# Shaping a nanobody against a PapB/FocB family regulator

A lone tyrosine sits among glutamates and hydrophobic side chains on the mostly helical site that this nanobody was modelled against. The target is a PapB/FocB family fimbrial expression transcriptional regulator from Escherichia coli. Nothing here was measured: all structures and binding outcomes are computed predictions.

Target sequence: MNIEQGALLCGKVDQELFYILLEISPIHSEKVMLAMRDYLVHGHSRRDVCNRYGLNNGYFSVSISRLIRINQLIIAALPYYPDSIKIFGGEGKYTRTILNKNWV

Starting nanobody: EVQLVESGGGLVQAGGSLGLSCSASGLTVEFYVAGWYRQAPGKQREFVARIRIVGTTNYADTVKGRFTISRDNAKNTVYLQMNSLKPEDTAVYYCSSGRFGGGTYWGQGTLVTVSS

This is the structural model for those sequences.
């Protein structure tokens, strides 16, 4: 797997993606979850979030790596879903916008 | 310490409505799967509604279309709006919050009584 594939960059992670990754993850620490949100979604620096929540930098890095691994696995799984699911947002049905006459 | 405190229970006539609240402290509800369960006297606790971290919701078949779960992350509170109430909805309602692999926190419950 390309190391760049599935990367999670400071301030560049969509909030909904962050919530999906968090829900899958085994991360339990309240301060780590807050720090990861502030770092990945809101773009606060690693130094700032670790200082804000009193986190060891190595422990924070391990936590981020856990989310990166989950994201990499999600990407690796994509070829095993039907194209209709990818288009329909996971249930195989069109939204009202997708059912527009330009779709087919 | 994590605390979940339900409120809003009471006596209501069949066909009426009631809103429940679950105030959380010691956890940030934004990061938890939250839910409502209920237990009638002499019965097992049963699932009512769930709201996932990403915001999607699930309902027991017996309450679909009548009950709505929501949350307000700024107030750290989870809600259950109950409409078209029936006598069989009579139960103690429990708020829950949990994460995969982290166990489940429970409130002490609030009683809802629906009279005919």
């Amino acid at each position: 797997m390309n190391i760049e594939q599935g990367a999670l960059l400071c301030g560049k992670v969509d909030q909904e993606l962050f919530y999906i990754l968090l829900e899958i993850s085994p991360i339990h620490s309240e301060k780590v979850m807050l720090a990861m949100r502030d770092y990945l979604v809101h773009g606060h620096s690693r130094r700032d979030v670790c200082n804000r929540y009193g986190l060891n930098n190595g422990y924070f890095s391990v936590s981020i790596s856990r989310l990166i691994r989950i994201n990499q696995l999600i990407i690796a799984a994509l070829p095993y879903y039907p194209d209709s699911i990818k288009i329909f947002g996971g249930e195989g049905k069109y939204t009202r916008t997708i059912l527009n006459k330009n779709w087919v | 310490e994590v605390q979940l405190v339900e409120s809003g229970g009471g006596l209501v006539q069949a066909g009426g409505s009631l809103g429940l609240s679950c105030s959380a402290s010691g956890l940030t509800v934004e990061f938890y799967v939250a839910g409502w369960y209920r237990q009638a006297p002499g019965k097992q606790r049963e699932f009512v509604a769930r709201i996932r971290i990403v915001g999607t919701t699930n309902y027991a078949d017996t309450v679909k279309g009548r009950f709505t779960i929501s949350r307000d992350n700024a107030k750290n509170t989870v809600y259950l709006q109950m409409n078209s109430l029936k006598p069989e909805d009579t139960a103690v309602y429990y708020c829950s919050s949990g994460r995969f692999g982290g166990g489940t926190y429970w409130g002490q419950g609030t009683l809802v009584t629906v009279s005919s």

Numbering runs sequentially along each chain, not by an antibody scheme. Every swap was in the binder and was made on the working design, meaning the best one so far.

## Phe31 to Leu, Phe100 to Ile, Gly102 to Leu

Phe31 in CDR1 lay against target Leu22, Met33, Leu34 and Arg37. In CDR3, Phe100 skimmed target residues 23 to 26 and His28, while Gly102 grazed His28. Predicted binding improved after these swaps, and the variant became the working design.

In a shifted pose, Leu31 met target Glu30, Met33 and Leu34, Leu102 reached Pro26 and His28, and Ile100 had no lasting contact. Binder Tyr32 gained packing against target Glu30, while binder Arg99 lost its packing on Leu22 and a hydrogen bond to Ser25. Either leucine may have helped by covering nonpolar surface.

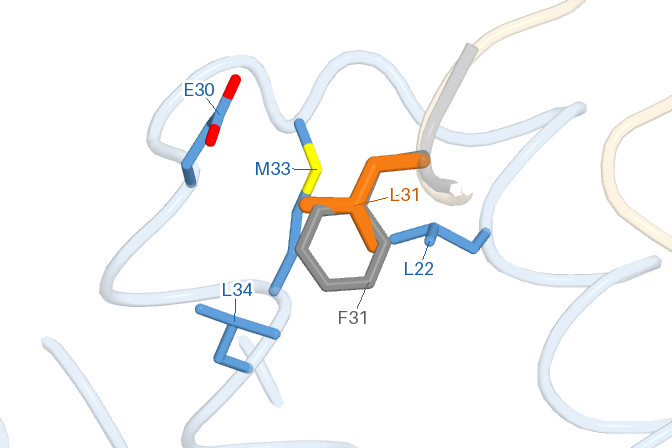
Phe31 to Leu near target Leu22, Glu30, Met33 and Leu34, with the old binder overlaid on the new pose (old side chain gray, new orange, target blue). Dashes in these pictures mark polar contacts in a single prediction; the description keeps to bonds found in a majority of the models.

## Glu30 to Ile, Tyr32 to Val

Binder Glu30 rested on and hydrogen-bonded to target Tyr19, and formed a salt bridge with Arg37. Binder Tyr32 leaned on and hydrogen-bonded to the target's own Glu30. Predicted affinity decreased sharply relative to the working design.

No reliable pose emerged. Neither replacement side chain can hydrogen-bond, so CDR1 probably lost polar anchoring.

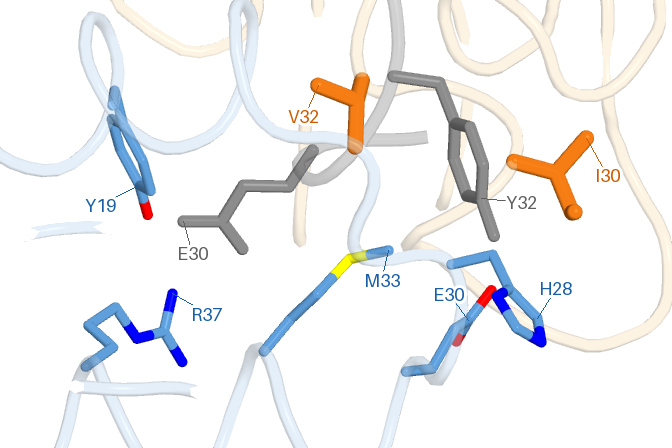
Glu30 to Ile and Tyr32 to Val, overlaid on the earlier pose near target Tyr19, Glu30 and Arg37.

## Ile53 to Leu, Leu102 to Ala

Ile53 in CDR2 touched target Tyr19 and Glu23, with a backbone hydrogen bond to the latter. Leu102 covered target Pro26 and His28. The modelled interaction benefited, and both swaps were carried forward.

The pose shifted, and Leu53 added target Leu22 to its packing partners but lacked the backbone bond. Ala102 kept only His28. Leucine branches farther from the backbone than isoleucine, which may suit this patch, though neither swap was tested alone.

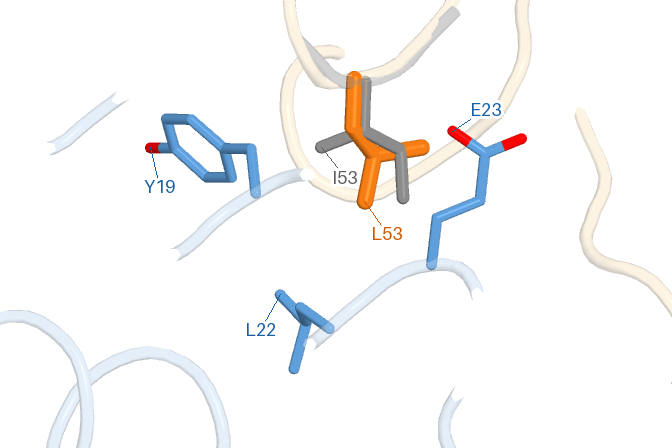
Ile53 to Leu beside target Tyr19, Leu22 and Glu23.

## Thr28 to Ser, Ala34 to Met, Ile100 to Ala

Thr28 in CDR1 hydrogen-bonded to target Glu30 through backbone and side chain. Ala34 had no lasting target contact, and Ile100 brushed His28. Binding-wise, the variant was predicted to be impaired and was dropped.

All three positions behaved much as before. However, the pose moved, and binder Tyr32 lost its hydrogen bond to target Glu30 while Arg99 regained one to Ser25. The Tyr32 loss may explain the decline.

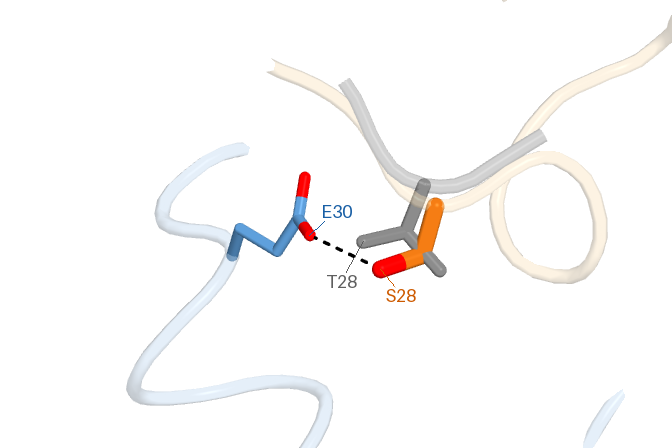
Thr28 to Ser next to target Glu30.

## Thr28 to Glu, Leu31 to Asn

Thr28 bonded to target Glu30, and Leu31 nestled against Glu30, Met33 and Leu34. Predicted binding was greatly reduced.

The complex could not be modelled with confidence. Glu28 would put a negative charge beside the target's carboxylate, and Asn31 a polar amide on a greasy patch. Either could have been responsible.

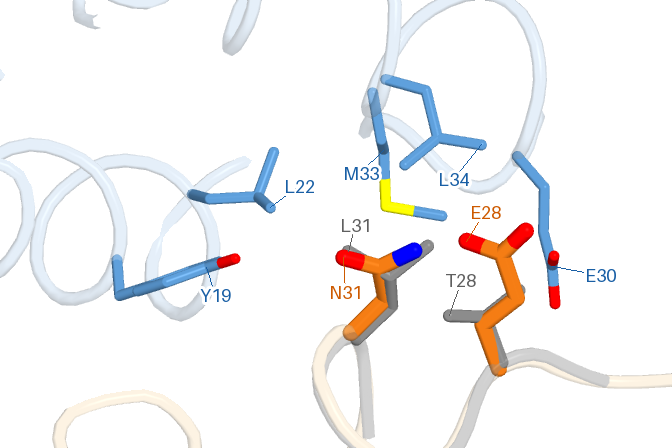
Thr28 to Glu and Leu31 to Asn, overlaid on the earlier pose near target Glu30, Met33 and Leu34.

## Val54 to Pro

Val54 in CDR2 sat against target Glu16 and Ile20. Computed affinity fell steeply with this single swap.

Pro54 kept only Glu16. As the pose shifted, packing was lost between binder Glu30 and target Tyr19, Arg52 and Glu23, and Leu53 and Leu22, although binder Arg99 gained Glu23. Proline restricts the backbone and may have distorted the loop.

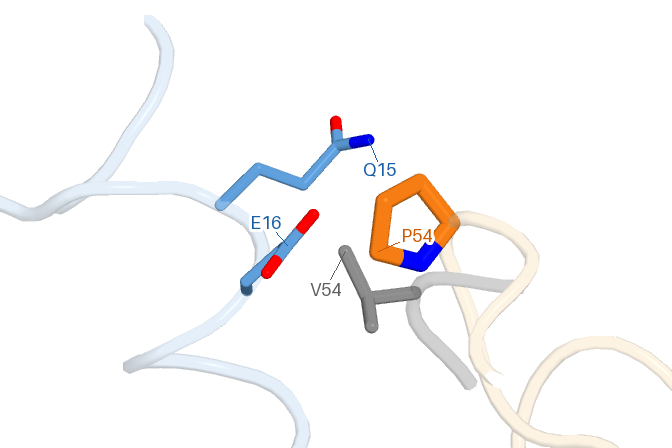
Val54 to Pro near target Gln15 and Glu16, with the old binder overlaid on the new pose.

## Leu27 to Val, Tyr32 to Arg, Arg99 to Gly

Leu27 in CDR1 grazed target Glu30, which Tyr32 held. Arg99 in CDR3 hydrogen-bonded to the backbone of target Leu22, Ser25 and Ile27. The predicted interaction suffered heavily.

No dependable pose was found. Glycine cannot replace arginine's reach to the target backbone, a plausible cause, though Tyr32's ring disappeared too.

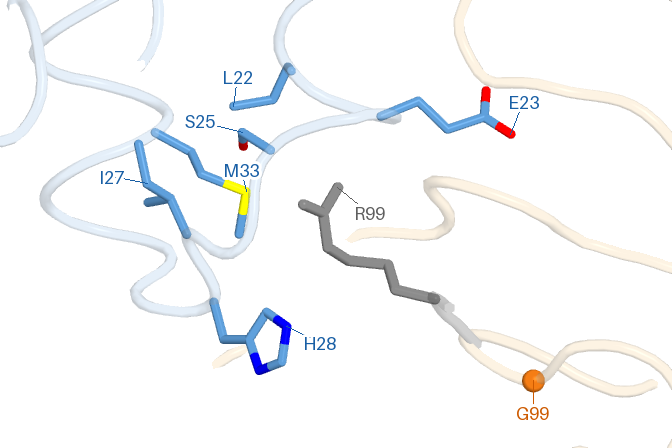
Arg99 to Gly, overlaid on the earlier pose near target Leu22, Ser25 and Ile27.

## Arg52 to Thr

Arg52 in CDR2 lay along target Glu23 and formed a salt bridge with it. Binding was predicted to be severely impaired.

Thr52 hardly reached Glu23. In the altered pose, binder Val54 traded target Ile20 for Tyr19, and Arg99 picked up Met33. A short, neutral side chain cannot make the salt bridge, which likely accounts for the drop.

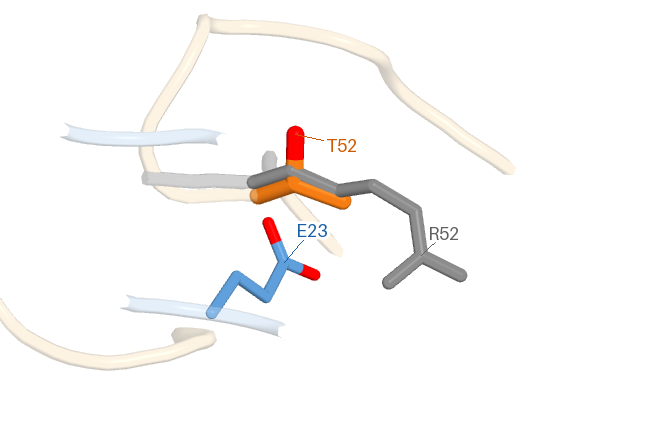
Arg52 to Thr beside target Glu23.

## Gly26 to Thr

Gly26, at the start of CDR1, made only glancing contact with target Glu30. Predicted binding was essentially unchanged, and the working design kept glycine.

Thr26 stayed just as peripheral despite a shift in pose, so it presumably had little to add.

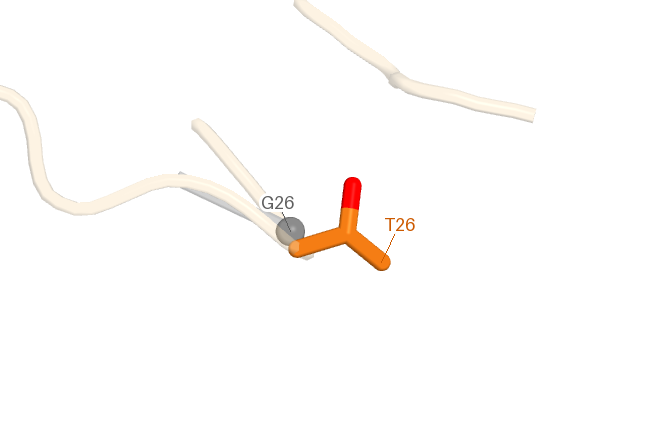
Gly26 to Thr, with no target residue close enough to draw.

## Leu27 to Phe, Arg99 to Tyr

Leu27 skirted target Glu30, while Arg99 bonded to the target backbone at Leu22, Ser25 and Ile27. Predicted affinity decreased against the working design.

Phe27 remained marginal, and Tyr99 found no steady partner. With the pose displaced, binder Arg52 lost its packing on target Glu23 and Val54 gained Tyr19. The missing backbone bonds are the likeliest explanation.

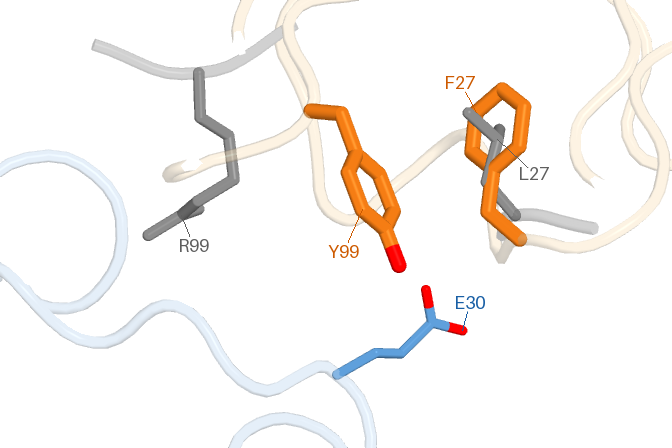
Leu27 to Phe and Arg99 to Tyr, with target Glu30 drawn and the old binder overlaid on the new pose.

## Arg52 to Lys

This swap kept the positive charge that paired Arg52 with target Glu23. The modelled interaction suffered greatly.

There was no trustworthy pose. Together with the threonine result, this suggests that charge alone was insufficient. Arginine's longer reach and flat guanidinium, which can grip both carboxylate oxygens, probably mattered.

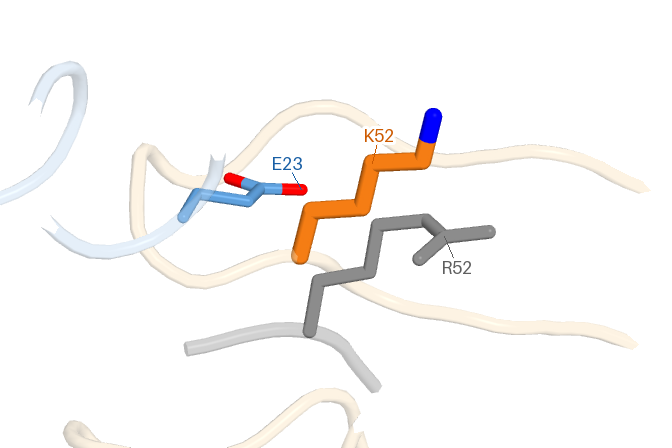
Arg52 to Lys beside target Glu23.

## Leu31 to Glu, Arg52 to Lys, Leu53 to Phe

Leu31 contacted target Glu30, Met33 and Leu34, Arg52 paired with Glu23, and Leu53 covered Tyr19, Leu22 and Glu23. Binding-wise, the prediction was far poorer.

The variant had no convincing placement. Lys52 had done that by itself, so little can be concluded about Glu31 or Phe53.

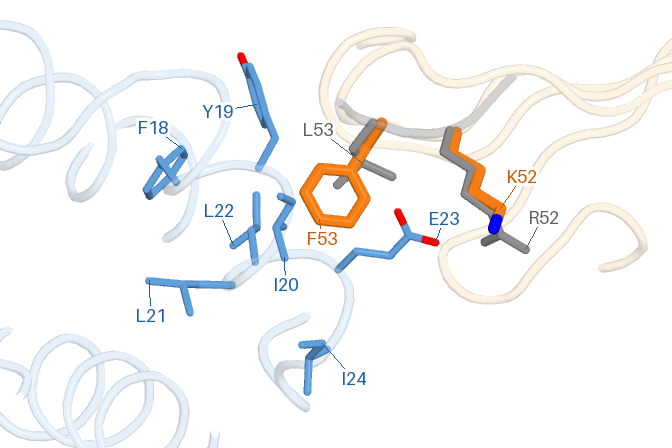
Arg52 to Lys and Leu53 to Phe, overlaid on the earlier pose near target Tyr19, Leu22 and Glu23.

## Tyr32 to Gly, Arg99 to Asn

Tyr32 held target Glu30, and Arg99 held the backbone around target Ser25. Predicted binding dropped sharply.

No pose could be trusted. Glycine removes the ring and its hydroxyl, and asparagine is probably too short for arginine's job, so both anchors may have gone together.

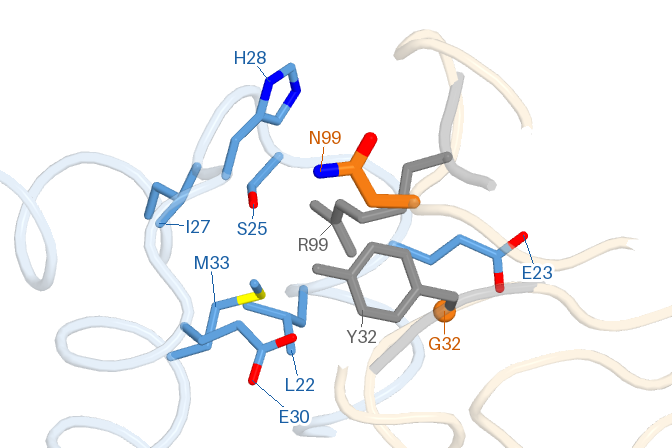
Tyr32 to Gly and Arg99 to Asn, overlaid on the earlier pose near target Leu22, Ser25, Ile27 and Glu30.

## Leu31 to Tyr, Arg52 to Tyr

Leu31 occupied the patch at target Met33 and Leu34, and Arg52 bridged to Glu23. Computed affinity decreased by a wide margin.

The binding geometry was again uncertain. Losing Arg52 could suffice, judging by the single swaps there, which leaves Tyr31's effect unknown.

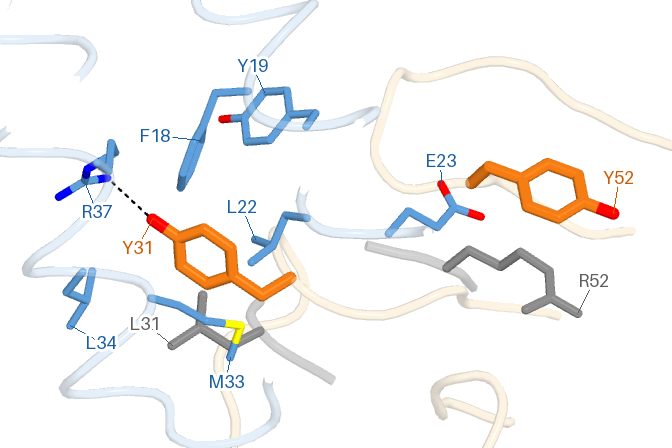
Leu31 to Tyr and Arg52 to Tyr near target Glu23, Met33 and Leu34.

## Glu30 to Tyr

Binder Glu30 packed and hydrogen-bonded with target Tyr19 and made a salt bridge to Arg37. The predicted interaction benefited, and this variant became the working design.

Tyr30 lay against Tyr19 and hydrogen-bonded to Arg37. The pose adjusted, and binder Arg99 gained contact with target Met33. The ring plausibly offered broader packing while keeping a polar link, outweighing the lost salt bridge.

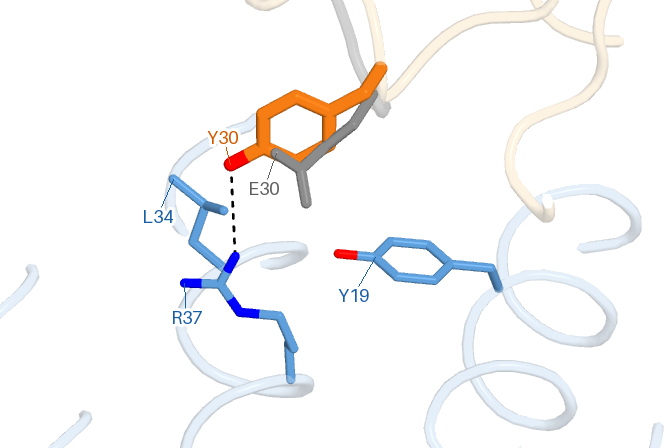
Glu30 to Tyr among target Tyr19, Leu34 and Arg37.

## Val54 to Pro, Arg99 to Lys

Val54 touched target Glu16 and Ile20. Arg99 made its backbone bonds, hydrogen-bonded to target Ser25 and rested on Met33. Binding was predicted to be strongly impaired.

Lys99 preserved those contacts and added Glu23, while Pro54 lost Ile20. The shifted pose brought new links from binder Tyr32, Thr56 and Ile100 to target Met33, Glu16 and Glu23, respectively. But binder Tyr30 lost both partners, and Arg52 its packing on Glu23. Given its earlier result, proline was the main suspect.

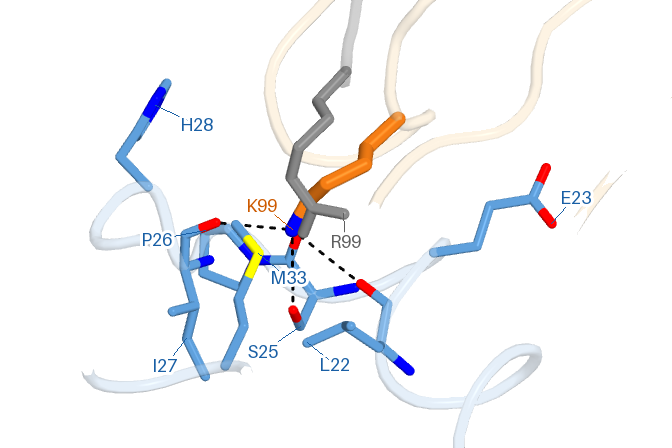
Arg99 to Lys near target Leu22, Glu23, Ser25, Ile27 and Met33.

## Val54 to Pro, with Tyr30 in place

Here only Val54, the partner of target Glu16 and Ile20, was replaced. Predicted binding was greatly reduced.

Pro54 retained just Glu16. Binder Tyr30 again lost target Tyr19 and Arg37, and Arg52 lost its packing on Glu23, which Arg99 now touched. Proline was therefore enough to produce these losses without Lys99.

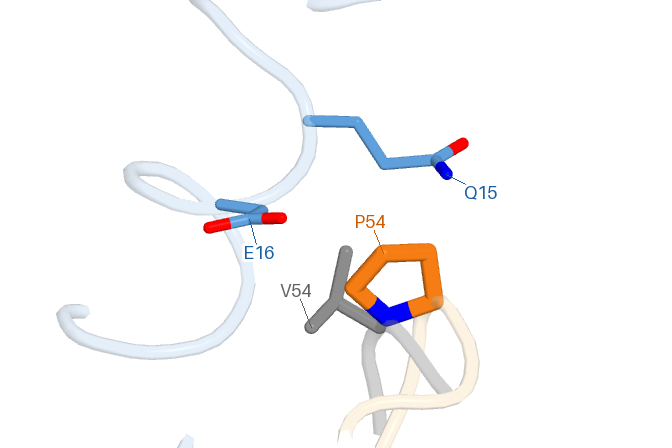
Val54 to Pro near target Gln15 and Glu16, with the old binder overlaid on the new pose.

## Tyr30 to Glu, Val54 to Pro, Arg99 to Lys

Tyr30 engaged target Tyr19 and Arg37, Val54 met Glu16 and Ile20, and Arg99 held the Ser25 loop and Met33. Predicted affinity fell far below that of the working design.

Binder Glu30 recovered its original contacts, and Lys99 kept the backbone bonds and Met33. Pro54 had no lasting contact, and binder Arg52 and Leu53 lost their packing on target Glu23, with Leu53 also losing Leu22. Restoring glutamate apparently could not offset a disturbed CDR2.

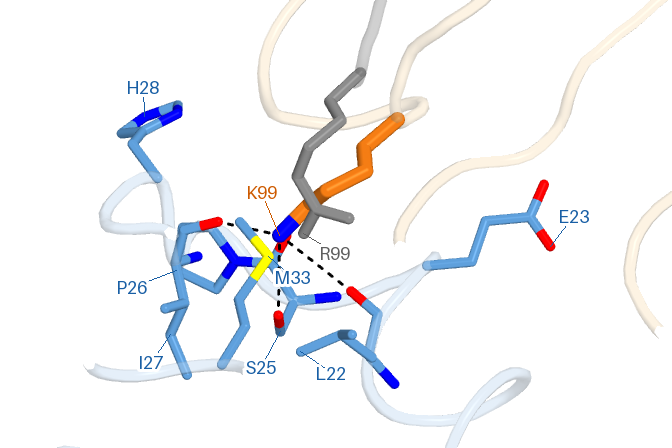
Arg99 to Lys near target Leu22, Ser25, Ile27 and Met33.

## What this target wants from a binder

The best design carried Tyr30, Leu31, Leu53, Ile100 and Ala102. It was predicted to bind far better than the start, with a moderately confident interface.

Final nanobody: EVQLVESGGGLVQAGGSLGLSCSASGLTVYLYVAGWYRQAPGKQREFVARIRLVGTTNYADTVKGRFTISRDNAKNTVYLQMNSLKPEDTAVYYCSSGRIGAGTYWGQGTLVTVSS

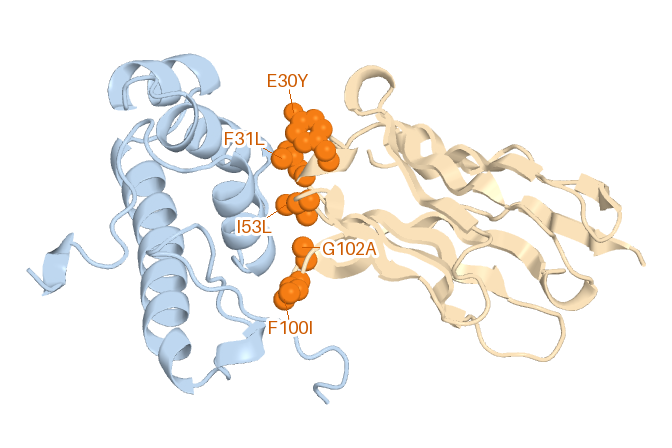
The final complex, with the target pale blue, the binder pale orange and side chains changed from the start as orange spheres.

The predictions favor arginine at binder position 52 for target Glu23, valine at 54 against Glu16 and Ile20, and tyrosine at 30 for Tyr19 and Arg37. Single swaps support each choice.

Combined swaps give less direct support for hydrogen-bond donors, Thr28 and Tyr32, facing target Glu30. The same goes for binder Leu31 against Met33 and Leu34, Leu53 against Tyr19 and Leu22, and a long cationic side chain at 99 reaching the backbone around target Ser25. Binder position 26 appeared tolerant.

The predictions argue most clearly against proline at 54 and against replacing Arg52, even with lysine. More tentatively, they disfavor stripping CDR1 of its hydrogen bonds or placing an acid opposite target Glu30.